Substitutions in a minibinder against methylated-DNA--protein-cysteine methyltransferase

The starting design was a 71-residue helical minibinder modelled against methylated-DNA--protein-cysteine methyltransferase, a DNA repair protein. All structures and effects described here came from computation and remain unverified predictions.

Target sequence: MPAATFSFHLECMKTPIGDMLVVADEQDRLRALGWADLKARLDRTLAVLYGDLQLRTRPVSAAIRDGLHAYLEGKLDAIDTIPVETGGTAFQRSVWQELRRIPVGTTMSYGDFAARIGRPKAVRAVGHANGSNPICVVVPCHRLIGADGSLTGYGGGLPRKRWLLDHEAAAQGRLI

Starting design: MKKYYTKEELKEEIRKRLNVDISDEKFDKMFEEFLDFINGFPFTEDTELTEEEVEELIEMGVQFYFRLYGR

The binder met the target with its second and third helices and the loop between them. Binder Phe37, Phe64, Arg67 and Leu68 gathered around target Val48, while the loop lay along target Arg124 and His128. From the third helix, Glu53 hydrogen-bonded to the target backbone at Val123 and Arg124, and Glu52 and Glu56 paired with target Arg119. Every substitution below was made in the binder, on the best design so far, called the parent sequence.

1. The predicted affinity of Phe37Tyr/Leu68Ile, set against the starting design, came out ahead. Tyr37, in the second helix, still lay against target Arg44, Val48 and Ser132, but lacked the phenylalanine's contacts with Arg41 and Thr45 in this model. Ile68, in the third helix, touched target Ala47 and Val48 as leucine had. The contacts did not explain the gain. Both substitutions were carried forward.

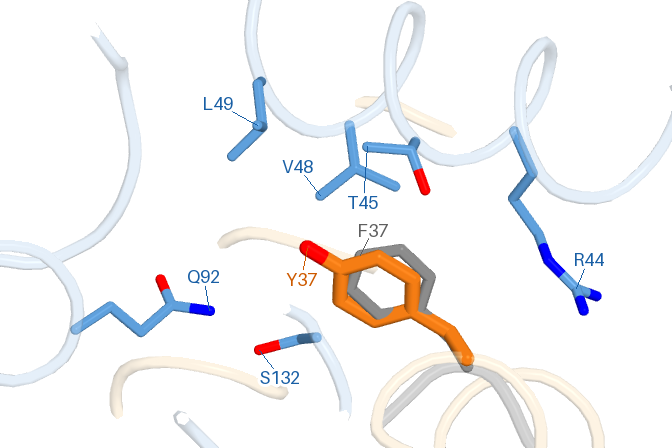
Phe37Tyr near target Arg44, Val48 and Ser132, with the old side chain gray, the new one orange and target residues blue. In every panel, a dashed line is a polar contact in that particular model; some don't hold up in repeat predictions, and the text doesn't count them.

2. The computed effect of Arg15Leu/Ile38Thr/Glu52Asp on binding was an improvement. Ile38 had only rested against target His128, whereas Thr38 also hydrogen-bonded to it and formed a backbone-to-backbone bond with target Ser132. A small polar side chain plausibly suited the histidine, though its contribution was not isolated. Asp52 kept the salt bridge to target Arg119, and position 15 stayed off the interface. This became the parent sequence.

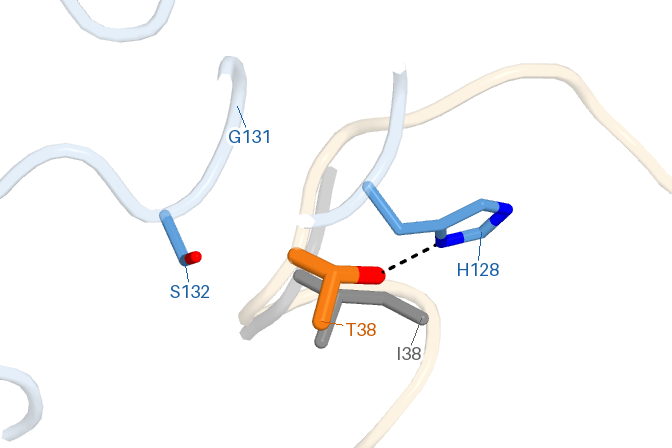
Ile38Thr beside target His128, Gly131 and Ser132.

3. Swapping in Glu59Asp/Phe64Thr/Arg67Gln left a much weaker predicted binder. In the third helix, Thr64 reached target Val48 but lost the phenylalanine's contact with Arg44. Gln67 gave up the arginine's hydrogen bonds to the backbone of target Val48 and Leu49, perhaps for lack of reach and charge. Position 59 only grazed the target either way. The parent sequence stayed.

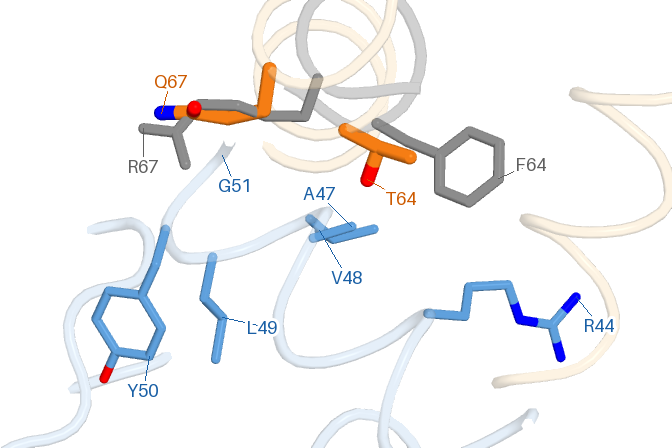
Arg67Gln and Phe64Thr near target Arg44, Val48 and Leu49.

4. Predicted affinity for Leu15Lys/Tyr37Phe/Asn39Asp went down. Loop residue Asp39 gained hydrogen bonds to target Tyr110, Asn130 and Thr152, where asparagine had made little contact. However, Phe37 left target Val48, and binder Thr38 and Phe41 lost their bonds to target His128, which may have outweighed the gains. Lys15 made no stable contact. None was kept.

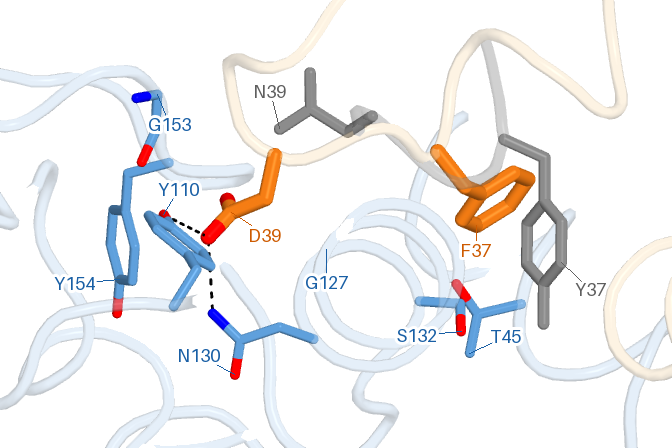
Tyr37Phe and Asn39Asp near target Tyr110, Asn130 and Ser132.

5. The modelled affinity of Phe41Ser/Phe64Trp came out far behind the parent sequence. In the loop, Phe41 had covered target Tyr110, Val123, Arg124 and Gly127 and bonded through its backbone to His128; serine only brushed the histidine. Trp64 kept target Val48 but lost Arg44. Either loss could have mattered, and the variant was dropped.

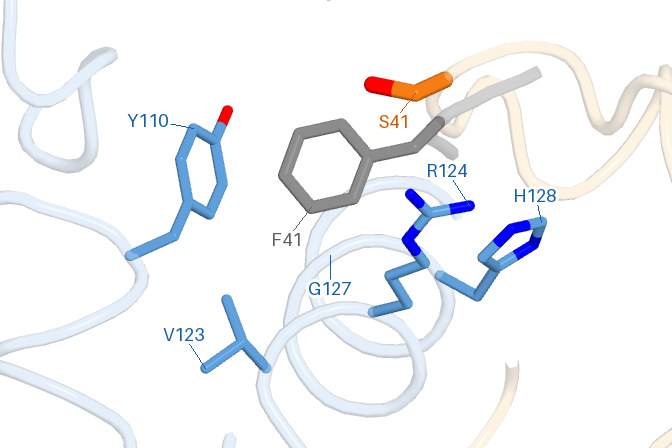
Phe41Ser near target Tyr110, Arg124 and His128.

6. The predicted effect of Phe41Trp/Asp52Lys/Arg67Phe was a large reduction in binding, and the variant could not be placed reliably. Lys52 put a positive charge where aspartate had paired with target Arg119, Phe67 had no side-chain donor for the target backbone, and Trp41 added bulk to the loop. These were only possible causes. The parent sequence was retained.

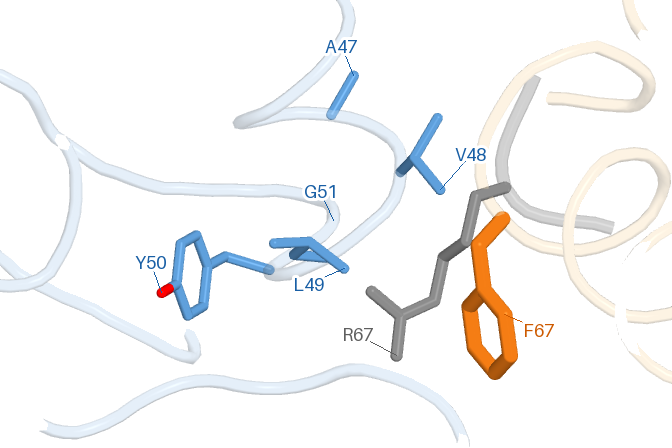
Arg67Phe near target Val48 and Leu49, with the variant laid onto the parent's pose.

7. Introducing Phe41Arg/Leu57Ile/Gln63Tyr gave an about equally good binder in the prediction. Arg41 lost nearly all of the phenylalanine's contacts. In the third helix, Ile57 extended its reach from target His128 to Arg124 and Ala125, while Tyr63 added target Val48, Thr89 and a hydrogen bond to the Gly88 backbone. Gains and losses may have cancelled, and nothing was carried forward.

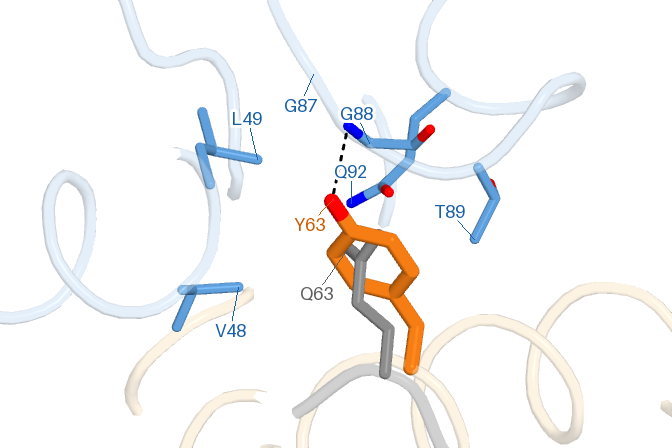
Gln63Tyr near target Val48, Gly88 and Thr89.

8. Predicted affinity for Gly40Tyr/Leu49Ile/Glu53Arg fell sharply, and no dependable binding position emerged. Glu53 had accepted hydrogen bonds from the backbone of target Val123 and Arg124, near the start of a helix, where a negative charge is typically welcome. Arginine could not play that role. Tyr40 might also have crowded the loop, while Ile49 was a milder change beside target Arg124. The variant was set aside.

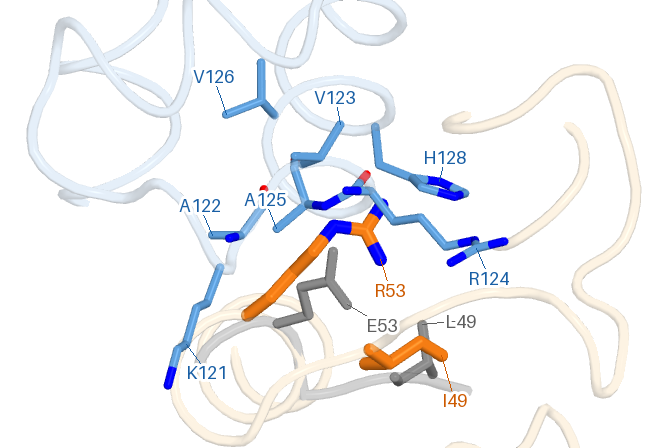
Glu53Arg and Leu49Ile near target Val123 and Arg124, with the variant laid onto the parent's pose.

9. Against the parent sequence, the computed affinity of Thr47Asp/Glu48Tyr/Glu53Met came out far behind, with its placement uncertain. Loop residue Thr47 had touched target Arg124, and Glu48 had hardly reached it. Methionine approximated the length of Glu53 without its carboxylate, suggesting that shape alone was insufficient there, although the loop changes could have contributed. None was adopted.

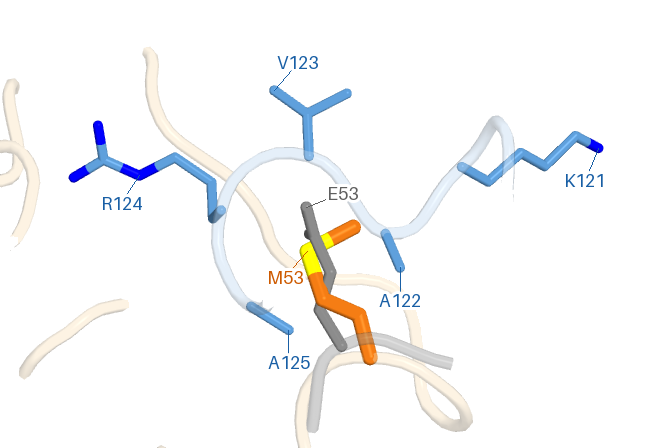
Glu53Met near target Ala122, Val123 and Arg124.

10. The modelled effect of Asp36Asn/Asp52Tyr/Arg67Lys was a large reduction in binding. Asn36, in the second helix, lost the aspartate's links to target Arg41 and Arg44, and Tyr52 lost the salt bridge to target Arg119. Lys67 still bonded to the backbone of target Leu49 but no longer to Val48. Removing two acids facing a basic surface may have been costly. The parent sequence stood.

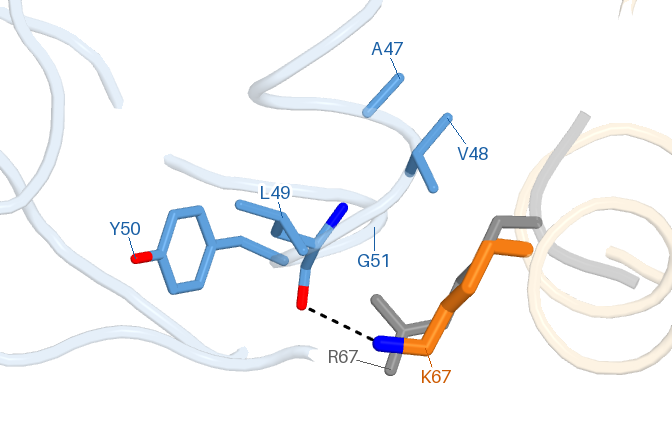
Arg67Lys near target Val48 and Leu49.

11. Swapping in Tyr37Trp/Asp52Lys/Glu53Met left a far weaker predicted binder with no trustworthy placement. Tryptophan enlarged the ring that had sat among target Arg44, Thr45, Val48 and Ser132. The other two substitutions removed the acids facing target Arg119 and the Val123–Arg124 backbone, so the tryptophan could not be judged separately. The variant was discarded.

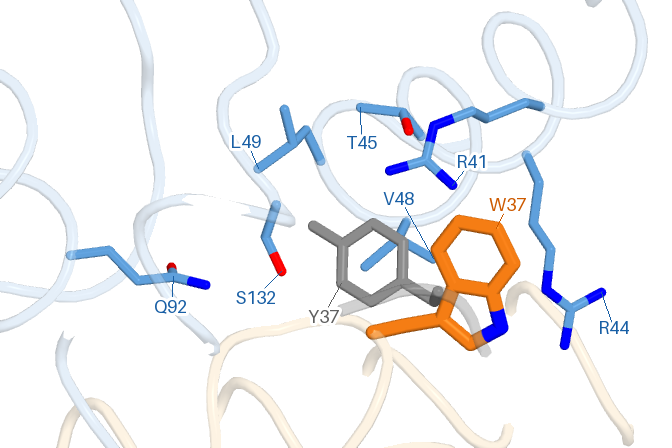
Tyr37Trp near target Arg44, Val48 and Ser132.

12. Predicted affinity for Asp36Glu/Phe41Pro/Phe43Ile went up. Pro41 gave up target Tyr110 and Val123 but nestled against Arg124, Gly127 and His128, keeping the backbone bond to the histidine. Neighbouring binder Pro42 gained a backbone hydrogen bond to target Arg124, and Ile43 touched His128 as phenylalanine had. Glu36 lost the salt bridge to target Arg44, which thus appeared dispensable. Proline may have stiffened the loop in a favorable shape. All three entered the parent sequence.

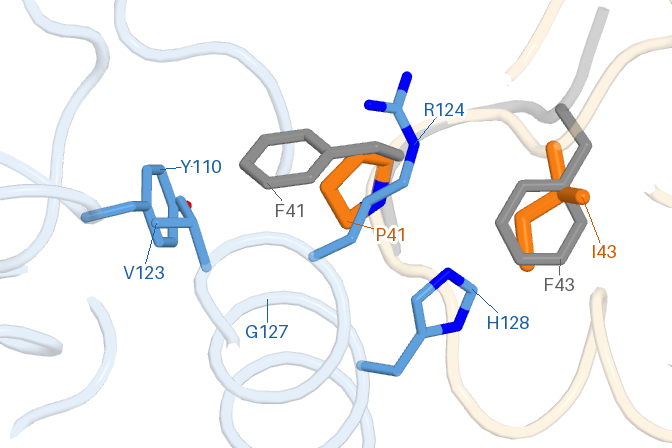
Phe41Pro and Phe43Ile near target Arg124, Gly127 and His128.

13. The predicted affinity of Pro41Asn/Glu53Leu/Arg71His came out far behind the new parent sequence. The binder shifted: Asn41 still bonded to target His128 but left Arg124 for Gly131 and Ser132, and binder Thr38 lost the histidine. Leu53 lacked the glutamate's bonds to the target backbone, and terminal His71 lost the arginine's salt bridge to target Asp52. The shift was consistent with Glu53 acting as an anchor. Nothing was kept.

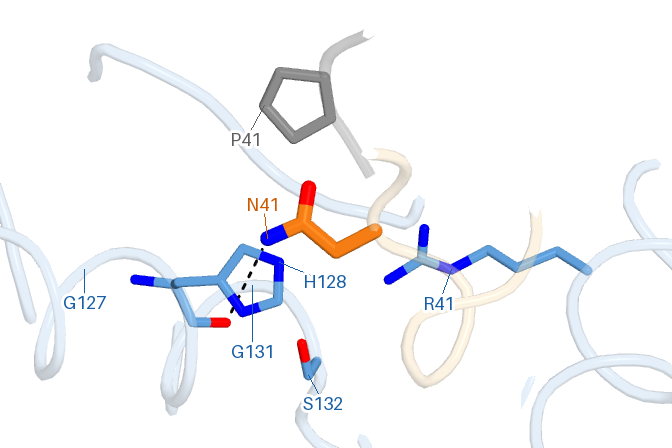
Pro41Asn near target His128, Gly131 and Ser132, with the parent binder laid onto the new pose.

14. The computed effect of Leu49Met/Ile68Met on binding was roughly neutral. Met49 lay against target Arg124 as leucine had, and Met68 touched target Ala47 in addition to Val48. Both sites seemed to tolerate another nonpolar side chain. The parent sequence was unchanged.

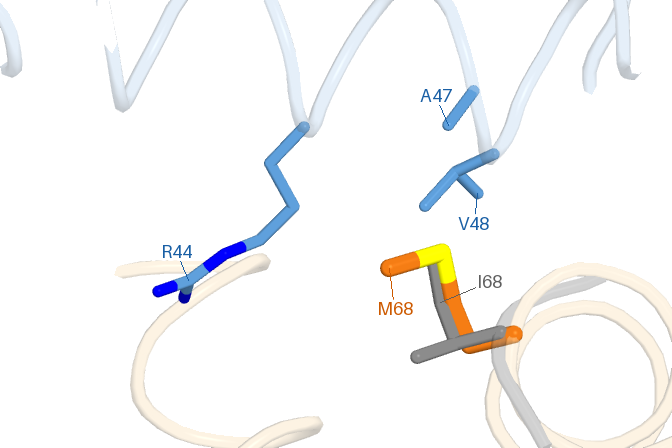
Ile68Met near target Arg44, Ala47 and Val48.

15. Introducing Gly40Gln/Gln63Thr/Arg67Leu gave a much weaker binder in the prediction. Gln40 reached target Gly153, but binder Thr38 and Pro41 lost their backbone bonds to target Ser132 and His128, suggesting a disturbed loop. Thr63 lost contact with target Gly88. Leu67 still touched target Val48 but could not hydrogen-bond to the Leu49 backbone. The variant was not adopted.

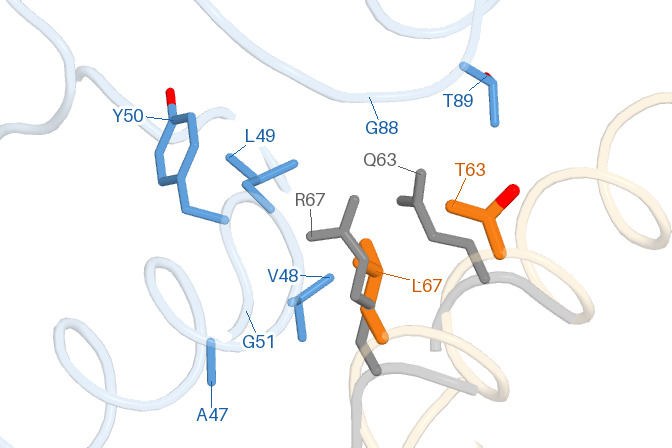
Arg67Leu and Gln63Thr near target Val48, Leu49 and Gly88.

The best design overall was variant 12, carrying Arg15Leu/Asp36Glu/Phe37Tyr/Ile38Thr/Phe41Pro/Phe43Ile/Glu52Asp/Leu68Ile. It was predicted to bind far better than the starting design, with a confidently modelled interface.

Final design: MKKYYTKEELKEEILKRLNVDISDEKFDKMFEEFLEYTNGPPITEDTELTEDEVEELIEMGVQFYFRIYGR

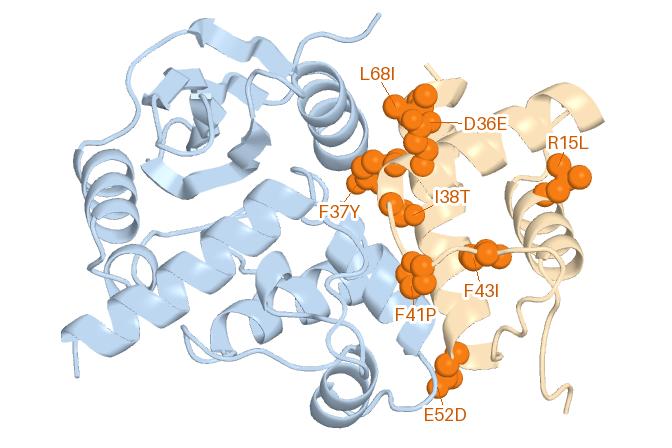
The final complex, with the target pale blue, the binder pale orange and side chains that differ from the start as orange spheres.

Because substitutions came in groups, the preference at each position remained an inference. Around target Arg124 and His128, the predictions favored a binder with small, polar Thr38, glycine at 40, proline at 41 and nonpolar side chains at 43, 49 and 57. They favored acids in the third helix: Glu53 to meet the target's Val123–Arg124 backbone, and Asp52 and Glu56 near its basic Arg119 and Lys121. Around target Val48, they favored aromatic Tyr37 and Phe64, a nonpolar residue at 68, and Arg67 to bond to the target backbone.

The changes to avoid were replacing binder Gly40, Glu53, Phe64 or Arg67 and removing the acid at 52, since every variant that did so was predicted to bind far more weakly. Extra hydrogen bonds elsewhere did not raise predicted affinity when the loop lost its existing ones to target His128.